Biochemist: The target is a SWIM-type domain-containing protein from Lophotrochozoa: MEDICEKLLKEVERSYGETGKLSDDLLSALNCLFHGTLLSALELVDKSSVTKMTSPSGRTVFQVIGASGAPYLCLANLNYCSCPAYNFSVLKKEEHLMCKHVLAMRLSQAMNRCKKLDVTNEEITSMILSLD

The starting nanobody, numbered sequentially along the chain, is: QVKLEESGGGLVQAGGSLRLSCAASGSTFSSYTMGWFRQAPGKEREFVADIGRGNSNTYYADSVKGRFTIYRDNYKNTVYLQMNSLKPEDTAVYYCNAEDFVPLRRYWGQGTQVTVSS

Structural biologist: All the structures and binding effects here are computed rather than measured.

Biochemist: Do the binder replacements G to Q at position 52 and E to N at position 99 make it stick better?

Structural biologist: Yes, predicted binding improves. In CDR2, G52 only grazes target L117, whereas Q52 has a side chain to rest against it. In CDR3, E99 hardly reaches target Q63 and I65, while the neutral N99 hydrogen-bonds to Q63. Binder L104 also gains contact with Q63. Either replacement could be responsible, and both are carried forward.

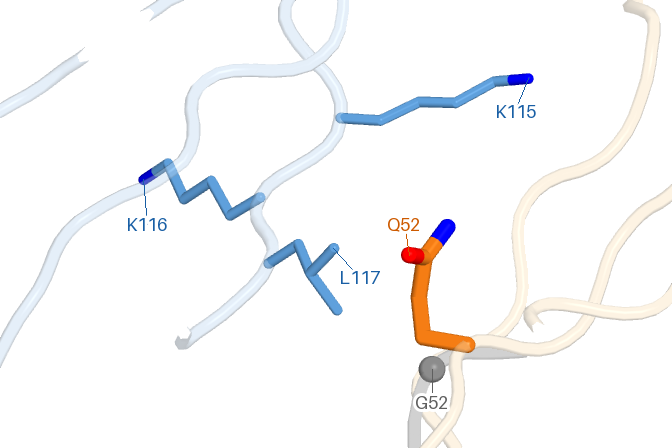
G to Q at position 52, with the old side chain gray, the new one orange and target K115, K116 and L117 blue. Each close-up shows one of several predicted models, with close polar atoms joined by dashes; the text counts only contacts that most of the models share.

Biochemist: Do R to H at position 53 and N to Y at position 57, both in CDR2, favour binding or disfavour it?

Structural biologist: They strongly disfavour it in the prediction, which yields no reliable complex. R53 forms a salt bridge with target E123 that a shorter, mostly neutral histidine is unlikely to keep. N57 only brushes target K116, though a bulky tyrosine could bring its own problems.

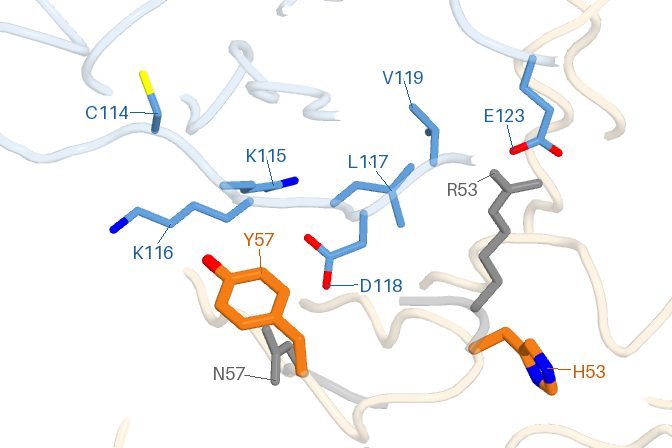
R to H at position 53 and N to Y at position 57, laid onto the earlier pose near target K116 and E123.

Biochemist: Is the variant with D to I at position 50 and F to L at position 101 an improvement or a regression?

Structural biologist: A large predicted regression, with the binder's placement uncertain. D50 in CDR2 pairs with the charge of target K115, which isoleucine cannot do. F101 in CDR3 lies against target M53 and L117, and leucine may cover them less well. I cannot separate the two effects.

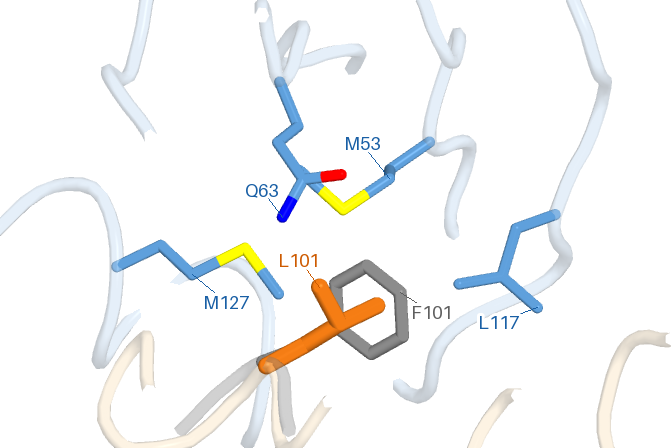
F to L at position 101, laid onto the earlier pose beside target M53 and L117.

Biochemist: Does R to L at position 106, in CDR3, help the binder stick?

Structural biologist: No, predicted binding gets worse. Leucine keeps arginine's contacts with target I65 and P71 but loses the hydrogen bond to the backbone of target G69. Binder E44 also comes near the like-charged target E43, and binder D50 fits less closely against target K115. These changes may outweigh a new contact between binder E46 and target K47.

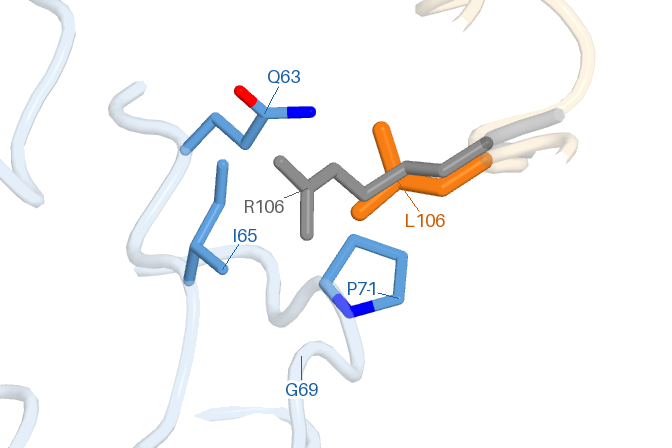
R to L at position 106, with target I65, G69 and P71.

Biochemist: Which way do N to Y at position 99 and R to Q at position 106 push binding?

Structural biologist: Heavily against it, with no dependable pose predicted. The small N99 hydrogen-bonds to target Q63, and a tyrosine ring may not fit there. Glutamine also shortens the side chain that reaches target G69, so either could contribute.

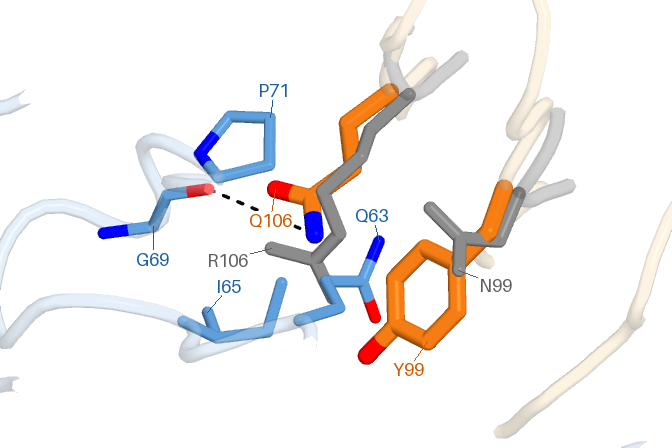
R to Q at position 106 and N to Y at position 99, with target Q63, I65, G69 and P71.

Biochemist: How does F to P at position 101 with R to I at position 106 compare with the best design so far?

Structural biologist: It is predicted to perform on par. P101 touches target M127 instead of M53 and L117, while I106 keeps target I65 and P71 without the bond to G69. Binder W108 gains contact with G69, and binder F47 and D50 lose some with target K115. Gains and losses may cancel, and the variant is not adopted.

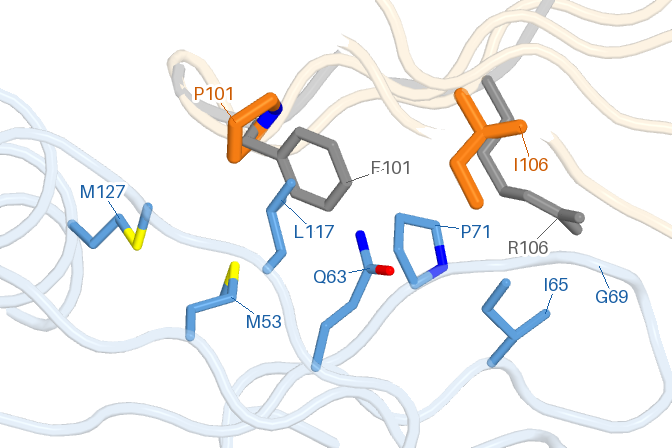
R to I at position 106 and F to P at position 101, with target M53, I65, P71, L117 and M127.

Biochemist: Do V to T at position 102 and R to G at position 106 tighten binding?

Structural biologist: No, the predicted binding is far worse, and no convincing complex emerges. V102 in CDR3 sits against target E123, S126 and M127 on a helix, and threonine makes that contact more polar. Glycine removes the whole side chain covering target I65 and P71. Both plausibly cost nonpolar contact.

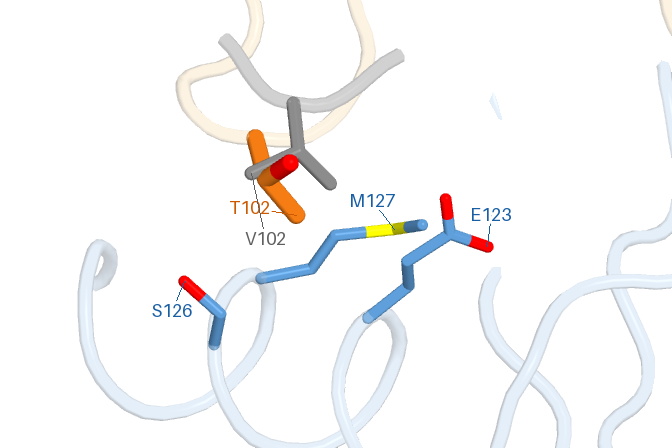
V to T at position 102, with target E123, S126 and M127.

Biochemist: Does L to N at position 104, in CDR3, favour binding or disfavour it?

Structural biologist: The prediction disfavours it. L104 nestles against target Q63, P71, Y72 and L73. Asparagine still touches P71 and L73 and hydrogen-bonds to Q63 and the P71 backbone, but it loses Y72. In this setting, the new bonds apparently do not repay the lost hydrophobic contact.

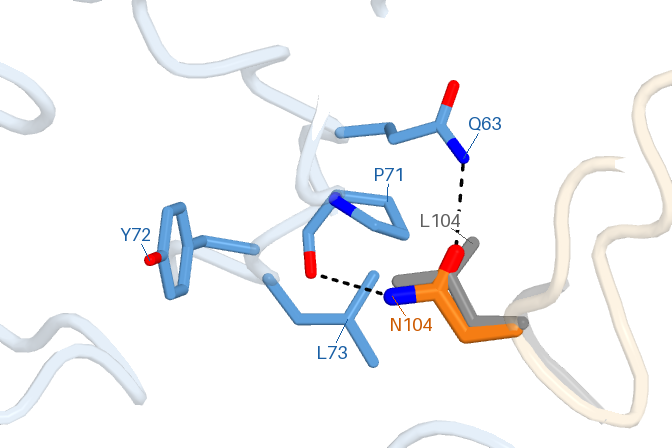
L to N at position 104, with target Q63, P71, Y72 and L73.

Biochemist: Is F to L at position 101 with R to P at position 106 a step forward or back?

Structural biologist: A long step back, with no trustworthy binding mode predicted. The ring against target M53 and L117 goes, and proline cannot reach target G69 as arginine does and may distort CDR3. Both variants containing L101 fare badly, but neither isolates it.

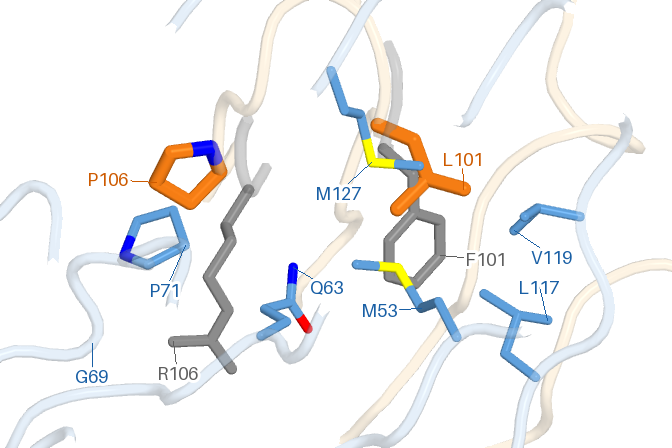
F to L at position 101 and R to P at position 106, with target M53, G69, P71 and L117.

Biochemist: Does the binder hold on better with R to F at position 53 and Y to H at position 59?

Structural biologist: No, it is predicted to bind much worse, and its position is unresolved. Phenylalanine cannot form the salt bridge with target E123. Y59 in CDR2 lies along target K115 and hydrogen-bonds to the backbone of K116, an arrangement histidine may not reproduce.

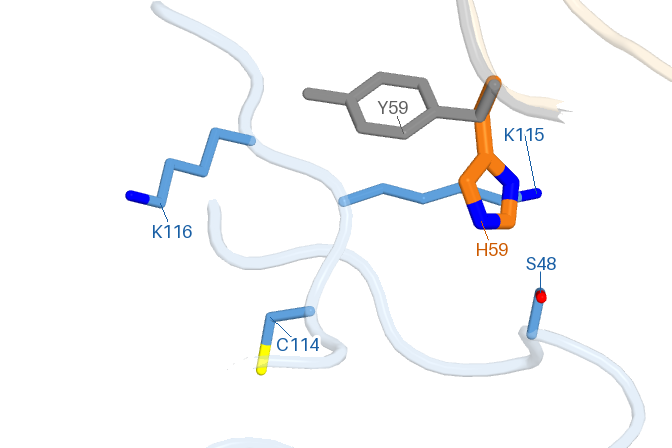
Y to H at position 59, laid onto the earlier pose beside target K115 and K116.

Biochemist: Do R to W at position 53 and F to P at position 101 work for binding or against it?

Structural biologist: Strongly against it in the prediction, again without a credible pose. P101 gives up the ring on target M53 and L117 but is tolerated alongside I106. Suspicion therefore falls on W53, which has no charge to pair with target E123, though that is an inference.

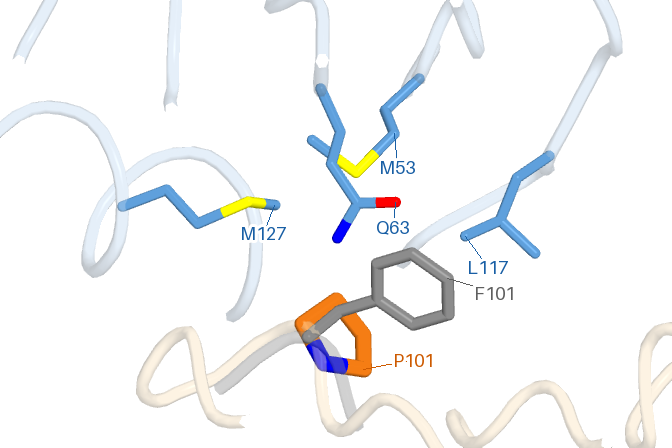
F to P at position 101, with target M53, L117 and M127.

Biochemist: Is Y to Q at position 59 with R to F at position 106 an improvement or a regression?

Structural biologist: A predicted regression. Q59 preserves tyrosine's contacts with target K115 and K116. F106 touches target Q63, I65 and P71 but drops the bond to G69. The binder shifts, bringing its F37 onto target I65 while its V102 leaves target M127 and its L104 leaves Q63. The bulky ring may drive that movement, but it is not tested alone.

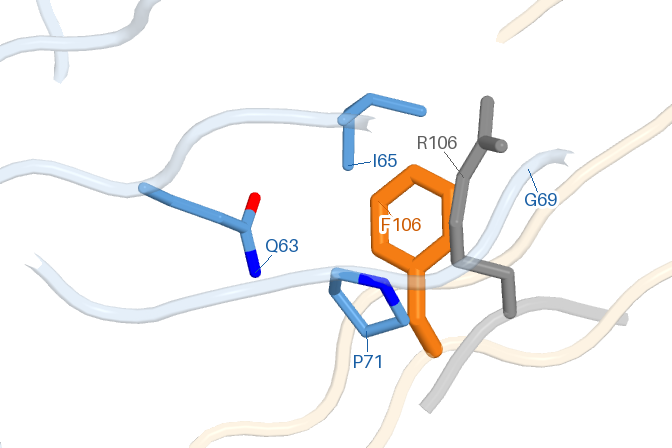
R to F at position 106, with target Q63, I65, G69 and P71.

Biochemist: Do R to V at position 53 and R to Y at position 106 strengthen binding?

Structural biologist: No, they greatly weaken predicted binding and leave the complex ill-defined. Valine cannot bridge to target E123, and tyrosine puts a rigid ring where a flexible chain runs over target I65 and P71. Every variant lacking R53 fares this badly, although each carries a second replacement.

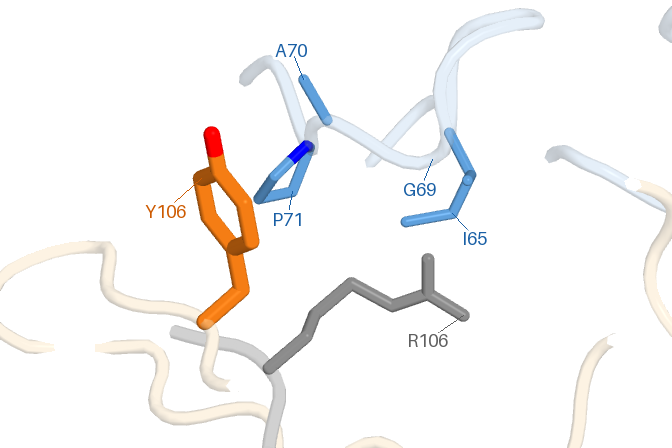
R to Y at position 106, with target I65, G69 and P71.

Biochemist: Does Y to W at position 59 favour binding or disfavour it?

Structural biologist: It sharply disfavours predicted binding, and this replacement alone leaves no reliable pose. Tyrosine and glutamine can both lie against target K115 and bond to the K116 backbone. Tryptophan's larger ring system probably cannot adopt that geometry.

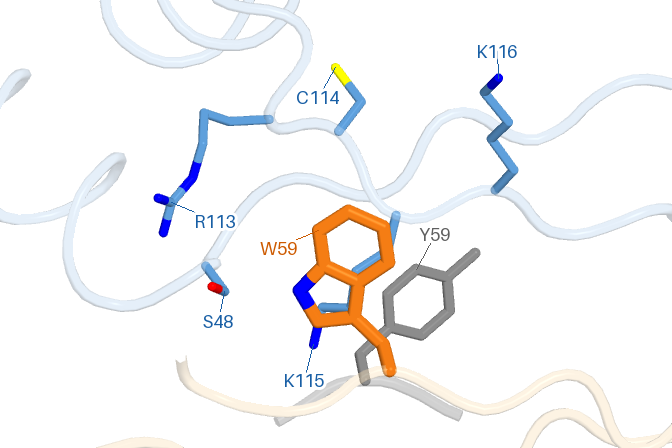
Y to W at position 59, with target S48, K115 and K116.

Biochemist: Is V to R at position 102 with R to N at position 106 a gain or a loss?

Structural biologist: A predicted loss. R102 touches target E123 without forming a salt bridge and gives up S126 and M127. N106 keeps target P71 and the bond to G69 but loses I65. Retaining that bond is apparently not enough when contact shrinks at both positions.

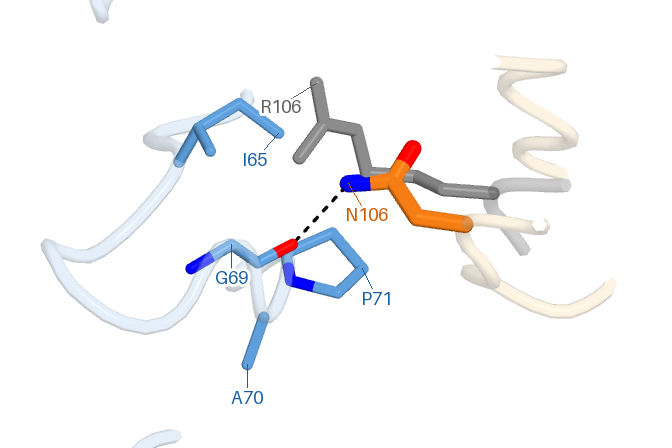
R to N at position 106, with target I65, G69 and P71.

Biochemist: Does combining L to N at position 104 with R to L at position 106 make the binder stick better?

Structural biologist: Yes, predicted binding improves, although each is worse alone. N104 again trades target Y72 for hydrogen bonds to Q63 and the P71 backbone, and L106 covers target I65 and P71 without bonding to G69. Now, however, binder Q52 also bonds to the target K116 backbone, and binder W108 touches G69. The pair may let the binder settle differently, though the contacts do not fully explain the reversal. Both are carried forward.

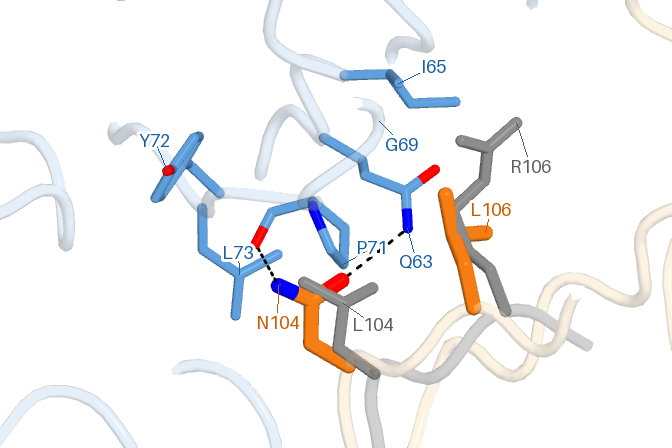
L to N at position 104 and R to L at position 106, with target Q63, I65, P71 and L73.

Biochemist: Does P to A at position 103, in CDR3, favour binding or disfavour it?

Structural biologist: The prediction favours it, so it is kept. Neither residue makes lasting contact with the target. Binder F101 gains target T51, while binder V102 loses target M127 and binder W108 loses G69. Removing proline's constraint may let the loop adjust, but the contacts alone do not explain the gain.

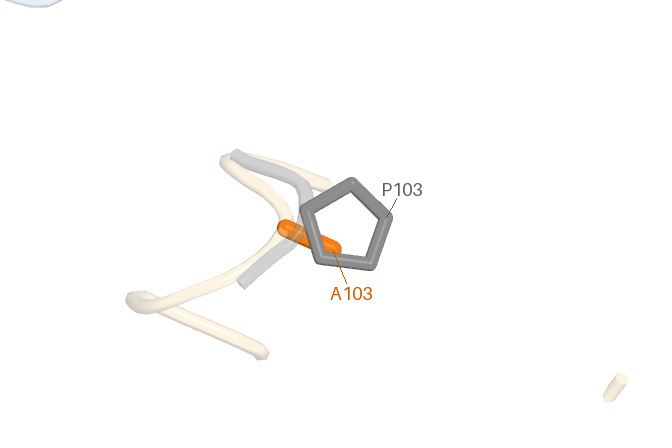
P to A at position 103, with no target residue close enough to be drawn.

Biochemist: Which design is best overall?

Structural biologist: That one, carrying Q52, N99, A103, N104 and L106. It is predicted to bind far better than the start, with a confidently modelled interface: QVKLEESGGGLVQAGGSLRLSCAASGSTFSSYTMGWFRQAPGKEREFVADIQRGNSNTYYADSVKGRFTIYRDNYKNTVYLQMNSLKPEDTAVYYCNANDFVANRLYWGQGTQVTVSS

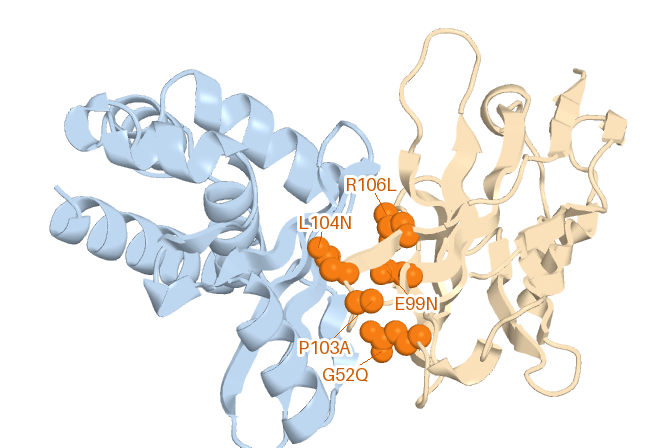
The final complex, with the target pale blue, the binder pale orange and the side chains that differ from the start as orange spheres.

Biochemist: So what does this target want from a binder?

Structural biologist: The predictions favour complementary charges: binder R53 opposite target E123 and D50 opposite K115, with framework E44 and D62 meeting target K47 and R113. Along the target strand from K115 to L117, they favour binder Y59 and Q52, which combine side-chain contact with hydrogen bonds to the backbone.

In CDR3, they favour small amides at 99 and 104 for target Q63, with the one at 104 paying off only alongside leucine at 106, over target I65 and P71. Phenylalanine at 101 covers target T51, M53 and L117, compact valine at 102 meets the helix at E123, and alanine is preferred to proline at 103.

They argue against tryptophan at 59 and, less directly, against losing the charges at 50 and 53 or putting rings at 99 or 106. Neighbouring replacements are best judged together, since two that each weaken predicted binding can improve it as a pair.